# Side chains at the interface of a minibinder and a GNAT acetyltransferase

The target, a GNAT family acetyltransferase from Gammaproteobacteria: MNIEYRFIDVETDYETCYEFRKDAYFCSFATYQGFETFIEGYKERLLERIHHPDWFYFHLWYGGRIIGQLEFRCFSTLKKTGYLHLIYLAAEYRGMGLAGELERFIAGRLMEKGCQYCLLSVSRSNQRTLIHYAKFGWHYDSPNPKHDTTDFYLRVLSE

The starting minibinder, 64 residues long: MDEQEELARELAQAFYEYNLRQGKTPEEAYESFKKWYESLKGKASEEFLKFLEMALEVLKEKMN

Predicted starting complex, target first:
């Protein structure tokens, strides 16, 4: 399966970004309640960040269609540590063995920038996602002080 | 077994398999997970701690 990674064209494809975030939100919480607050200012943040060399916003293309979205950055709050904001595949492309390729792509981009680690945050109640991250080498790091129900997980990018 | 037990077994299995692929022993995997569990006492809900306890017991069984 030949996936193309293209930088997001926010002006053209924002509606796709919005819908992917909406679906990702539902996948995480089993509801759309609160999504409007969650998504406030998202387009503005994309437009601001897309020009920064340490922020990565990709659409995954296959057969002329956008099938997924990646959002991550290098140099978070920890030294040599990136942050994974979104790893998303449309439902019909899940379970096809693509997750490992996406994890390798993210790791490669972060290592090119000099990152050695990557962080993400996830709710303790999202047990299915915790299992997924365990499969790909993400391990517990610390509680998230800003959101008392979530924890940070860390991945060593070279593993 | 109920849904929580099944998910806990899946978590333990995924954690175990990853650690062994990295060259860790079953004992090292168990101790790493136990350290995580211990760090959340007094912070996480009793429900989440029981979930992690179930996974930790699965990892303990894999040492024997």
């Amino acid at each position: 399966m030949n996936i193309e990674y293209r930088f997001i064209d926010v002006e053209t494809d924002y509606e796709t970004c919005y819908e992917f975030r909406k679906d990702a939100y539902f996948c995480s919480f089993a509801t759309y309640q609160g999504f409007e607050t969650f998504i406030e200012g998202y387009k503005e943040r994309l437009l601001e960040r897309i020009h920064h060399p340490d922020w990565f916003y990709f659409h995954l293309w296959y057969g002329g269609r956008i099938i997924g979205q990646l959002e991550f950055r290098c140099f978070s709050t920890l030294k040599k540590t990136g942050y994974l904001h979104l790893i998303y595949l449309a439902a019909e492309y899940r379970g096809m063995g693509l997750a490992g390729e996406l994890e390798r792509f993210i790791a490669g981009r972060l290592m090119e920038k000099g990152c050695q680690y990557c962080l993400l945050s996830v709710s303790r109640s999202n047990q299915r996602t915790l299992i997924h991250y365990a499969k790909f080498g993400w391990h517990y790091d610390s509680p998230n002080p800003k959101h008392d129900t979530t924890d940070f997980y860390l991945r060593v990018l070279s593993e | 077994m109920d849904e929580q037990e099944e998910l806990a077994r899946e978590l333990a299995q995924a954690f175990y398999e990853y650690n062994l692929r990295q060259g860790k022993t079953p004992e090292e995997a168990y101790e790493s997970f136990k350290k995580w569990y211990e760090s959340l006492k007094g912070k996480a809900s009793e429900e989440f701690l029981k979930f992690l306890e179930m996974a930790l017991e699965v990892l303990k069984e894999k040492m024997n």

The site comprised a helical stretch of the target, from Q127 to F136, the strand residues Y140 and Y153, and nearby loops. Binder helix 1 ran along the helical stretch, helix 2 met the tyrosines, and helix 3 lay against target R124, Q127 and L130.

All structures and binding outcomes here are computational estimates, and none has been measured. Each variant was made from the best design so far, called the reference, and compared with it. Edits always refer to binder residues.

## Polar side chains at the rim

Q22E left predicted affinity about where it was. Binder Q22, on helix 1, had only grazed target E159, and glutamate made no lasting contact. Binder Y18 also lost its hydrogen bond to E159, suggesting that this bond mattered little. The edit was not kept.

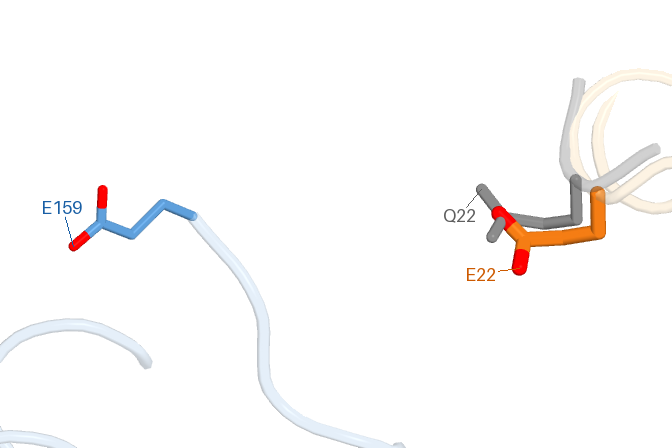
Q22E beside target E159, with the old side chain gray, the new one orange and the target residue blue. These views use one predicted model apiece and draw its polar contacts as dashes; the text follows the consensus of the predictions, so the two can differ.

K43V, in the loop after helix 2, ranked far lower. Lysine had merely brushed target P143, yet the valine variant could not be placed reliably. So faint a contact does not explain the loss, though a β-branched residue may have suited the loop poorly.

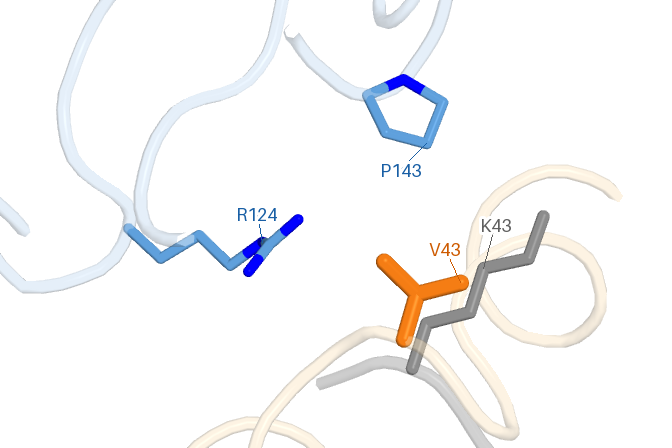
K43V laid onto the reference pose, near target R124 and P143.

With E10N, on helix 1, the modelled interaction became much weaker. Glutamate had formed a salt bridge with target R128 and rested against I131. Asparagine, neutral and shorter, probably could do neither job, and no dependable binding arrangement emerged.

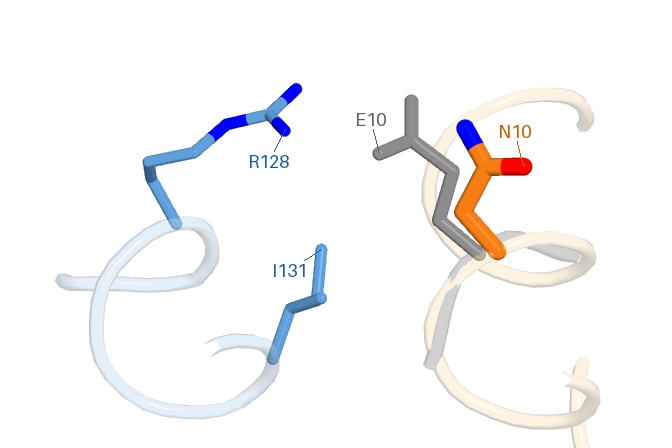
E10N overlaid on the reference pose, with target R128 and I131.

## Binder helices 1 and 3

A14R and F51K together sharply lowered predicted affinity. Binder A14 had sat against target A134 and K135, and binder F51 against target Q127; afterwards the binder's position was uncertain. Long cationic side chains may have crowded an already basic surface, but neither edit was tested alone.

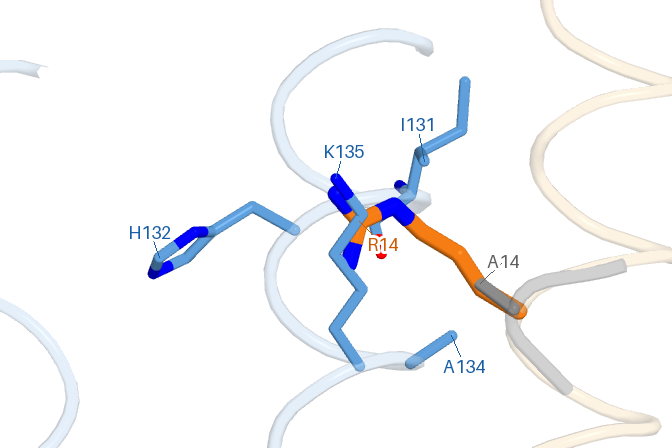
A14R on the reference pose, facing target I131, H132, A134 and K135.

The pair Q13E and E53K ranked higher and became the reference. Neither position, on helices 1 and 3 respectively, held a steady target contact before or after. The contacts therefore do not explain the gain, and neither edit can be credited separately.

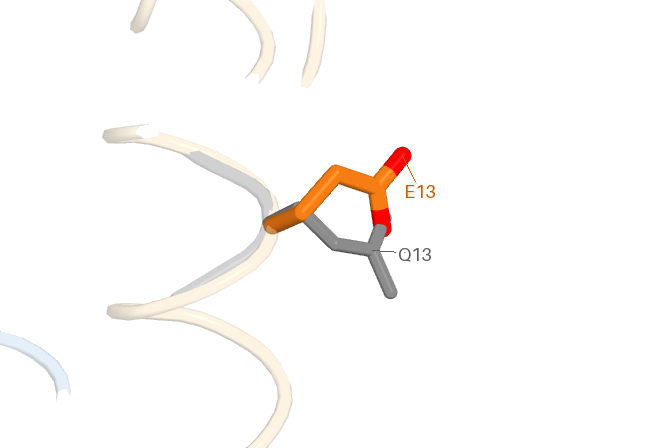
Q13E, with no target residue close enough to be drawn.

Q4Y was expected to reduce affinity greatly. Near the start of helix 1, glutamine had hydrogen-bonded to target Q127, which tyrosine only skimmed. Binder L7 also lost its packing against Q127, so the bulky ring may have disturbed a neighbouring contact too.

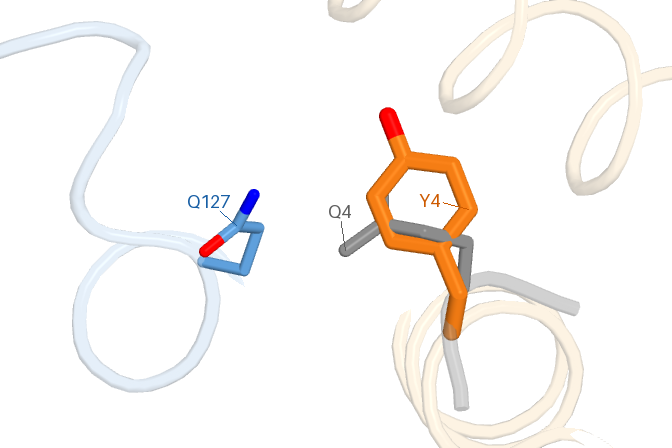
Q4Y next to target Q127.

Y18F strengthened the modelled interaction and was carried forward. The ring, on helix 1, still lay against target F136 and G137, while removing the hydroxyl ended the hydrogen bond to target E159. Ring packing was apparently what counted, and the hydroxyl may have cost more to remove from water than its bond repaid.

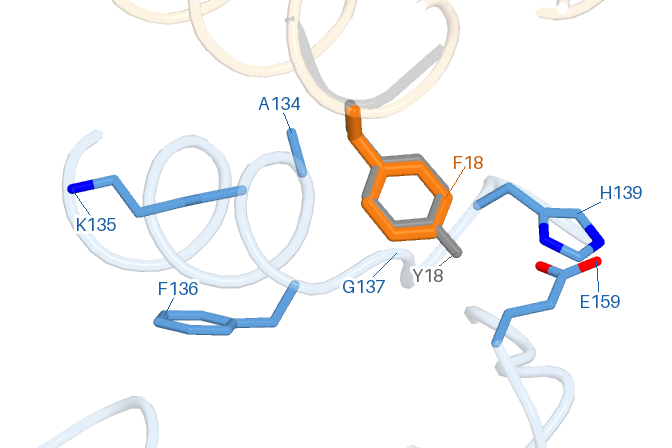
Y18F among target residues including F136, G137 and E159.

Predicted affinity fell steeply with Q4N. Asparagine kept the amide but, being one methylene shorter, replaced the hydrogen bond to target Q127 with a glancing touch. The position seemed to need glutamine's reach as well as its polarity.

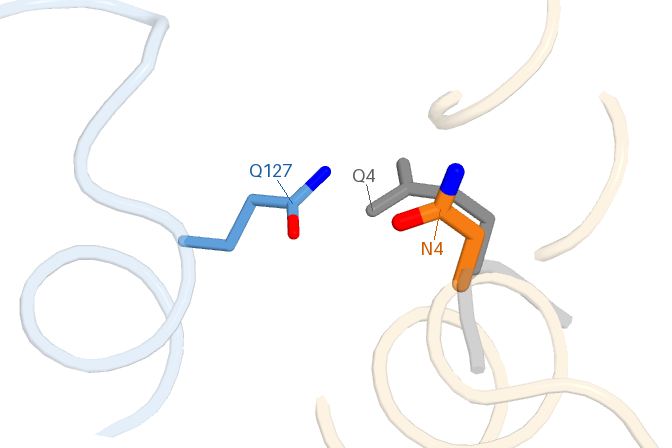
Q4N next to target Q127.

F51L, on helix 3, ranked far below the reference. Phenylalanine had leaned on target Q127, whereas leucine gave no trustworthy complex. Hydrophobicity alone appeared insufficient, perhaps because a flat ring covers a glutamine side chain better.

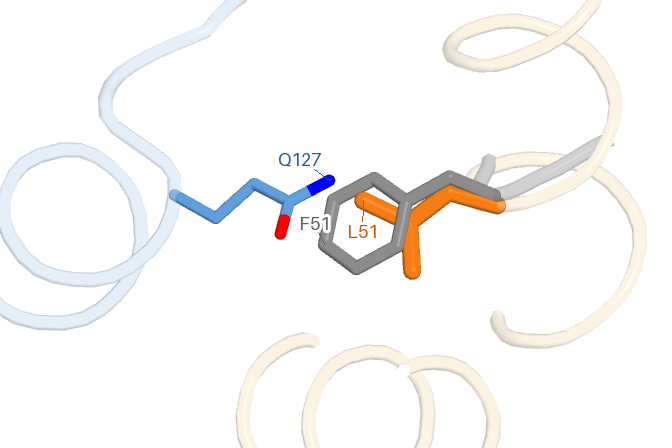
F51L superimposed on the reference pose, beside target Q127.

Combining Q4L with the reversion F18Y made the modelled interaction much weaker. Leucine, whose side chain cannot hydrogen-bond, scarcely met target Q127. Tyrosine kept the packing against target F136 and G137 without regaining the bond to E159. Earlier variants suggested that both edits could have contributed.

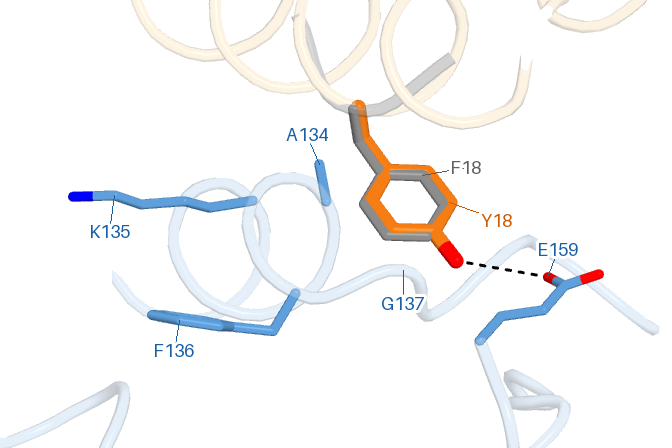
F18Y with target residues including F136, G137 and E159.

## The target's strands and the neighbouring helical face

With L40Q, predicted affinity rose, and this variant became the reference. Leucine, on helix 2, had rested on target Y140; glutamine instead hydrogen-bonded to target R124 and D151. An amide can accept a bond from arginine and donate one to aspartate, which plausibly outweighed the lost packing, including that of binder A44 against target R124.

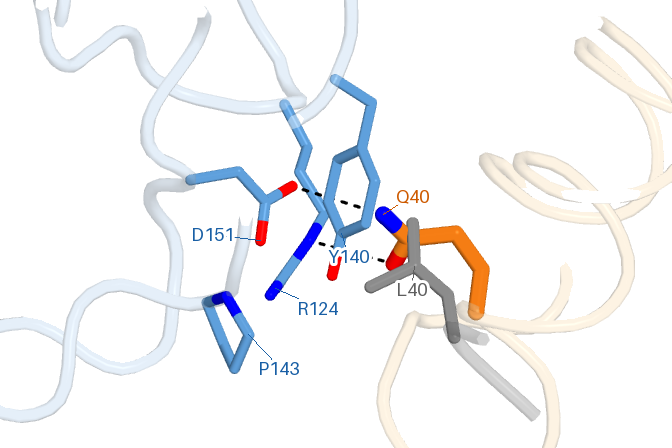
L40Q among target R124, Y140, P143 and D151.

E10L with F51N ranked much lower. In this reference, binder E10 lay against target I131 without its earlier salt bridge, and binder F51 still covered target Q127. The variant found no well-defined placement. Losing the ring was a plausible cause, but the effect of leucine could not be separated.

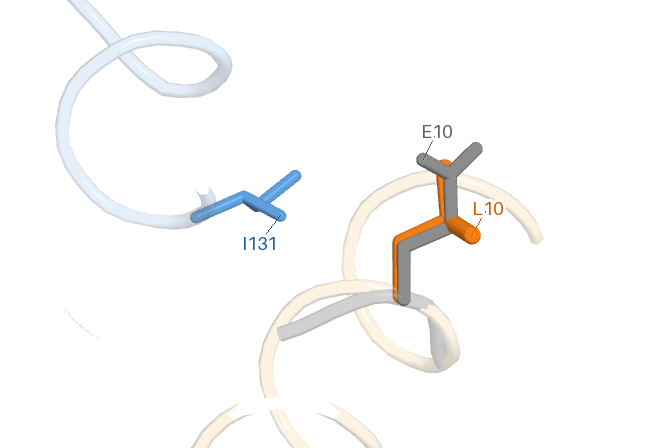
E10L placed on the reference pose, near target I131.

S39Y plus F51Q was expected to reduce affinity substantially. Binder S39, on helix 2, had nestled against target Y140, and binder F51 against target Q127; the new residues' contacts could not be assigned with confidence. Tyrosine may have crowded the strand surface, although removing F51 might have been enough.

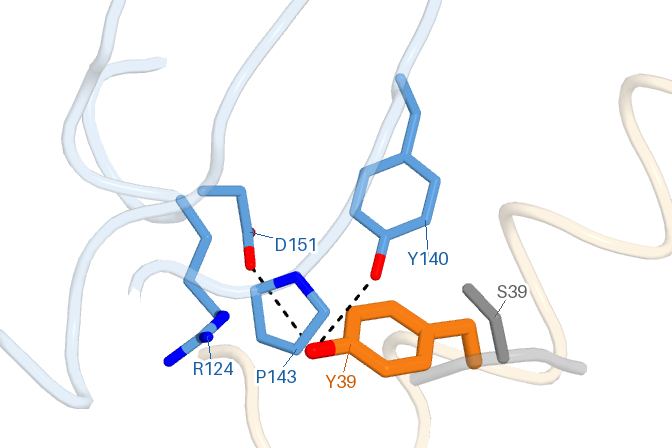
S39Y with target R124, Y140, P143 and D151.

K43A ranked level with the reference and was not adopted. A faint touch on target P143 gave way to one on R124, and binder Q40 gained packing against target Y140. Lysine thus seemed dispensable in this loop, pointing to valine itself as the earlier problem.

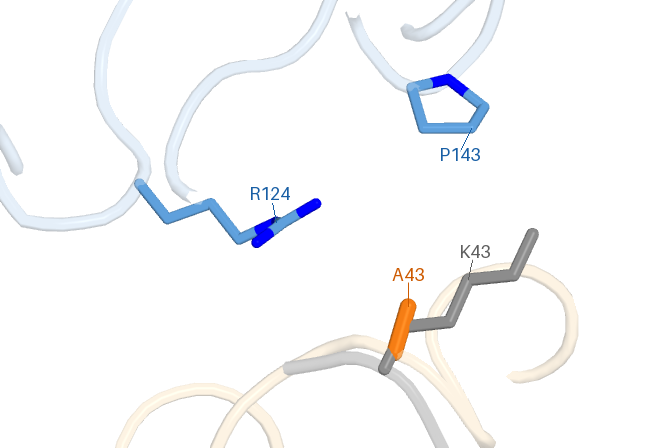
K43A near target R124 and P143.

## The nonpolar centre

After the edits L11I and A14R, predicted affinity dropped markedly. On helix 1, L11 had contacted target I131, and A14 had fitted against target A134 and K135. No reliable complex remained. Both variants containing A14R fared similarly, consistent with limited room there, though isoleucine's different branching could also have mattered.

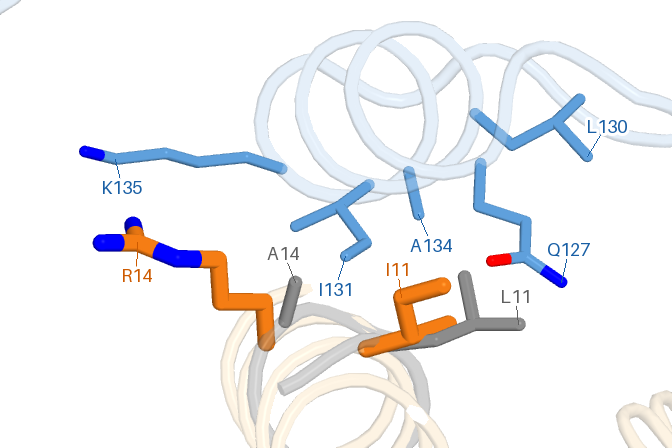
A14R and L11I on the reference pose, with target residues including I131, A134 and K135.

L11E greatly weakened the modelled interaction. Where leucine had made a hydrophobic contact with target I131, glutamate left the binder without a settled position. Burying a carboxylate against nonpolar atoms was the likely penalty.

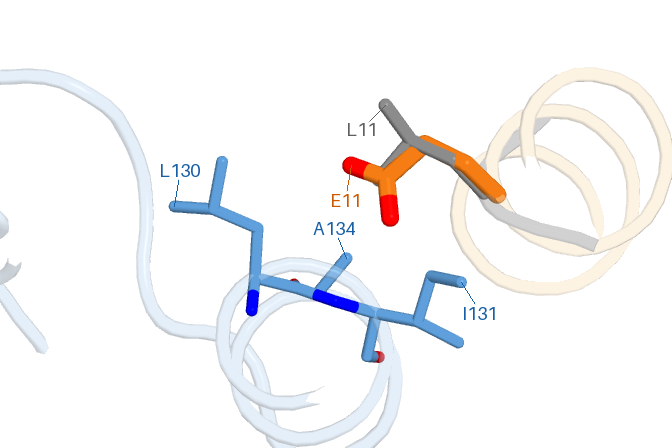
L11E overlaid on the reference pose, facing target L130, I131 and A134.

The variant with W36Y and F48Y ranked far lower. Binder W36 had packed against target Y140 and Y153, and binder F48 against target R124 and L130. Although both replacements were aromatic, their placement was uncertain. A smaller ring at 36, an added hydroxyl at 48, or both may have spoiled the fit.

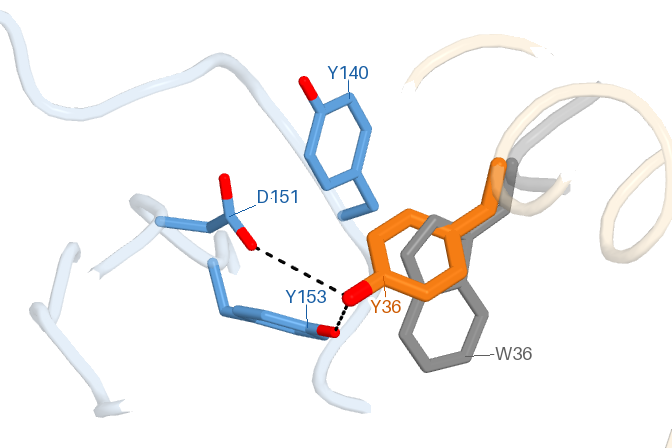
W36Y beside target Y140, D151 and Y153.

## The whole interface

The best design carried Q13E, Y18F, L40Q and E53K, and ranked far higher than the start.

Its sequence: MDEQEELARELAEAFYEFNLRQGKTPEEAYESFKKWYESQKGKASEEFLKFLKMALEVLKEKMN

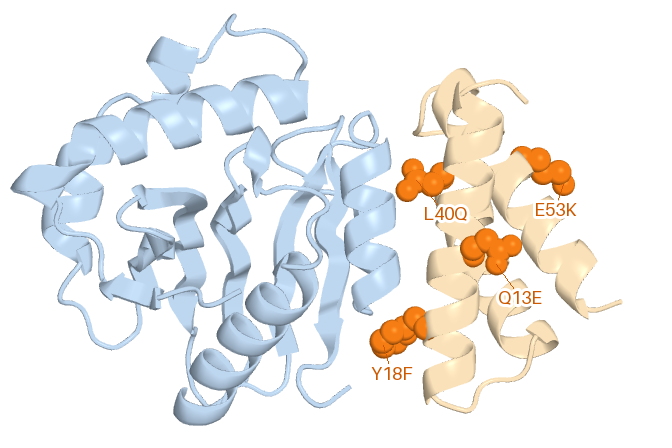
The final complex, with the target pale blue, the binder pale orange and the side chains changed by Q13E, Y18F, L40Q and E53K as orange spheres.

Along the target's helical face, the predictions favored glutamine at binder position 4 to hydrogen-bond with target Q127, and phenylalanine at 51 to pack against it. Binder L7, E10 and L11 surrounded target I131, with small A14 further along, and phenylalanine was preferred to tyrosine at 18. Toward the strands, they favored glutamine at 40 to bridge target R124 and D151, alongside the retained aromatics W36 and F48 of the binder. Binder E13 and K53 helped as a pair without steady target contact.

The predictions argued against shortening or removing the amide at 4, asparagine at 10, negative charge at 11, valine at 43 and loss of the ring at 51. Arginine at 14 and tyrosine at 36, 39 or 48 also looked risky, though each was tested only alongside another edit.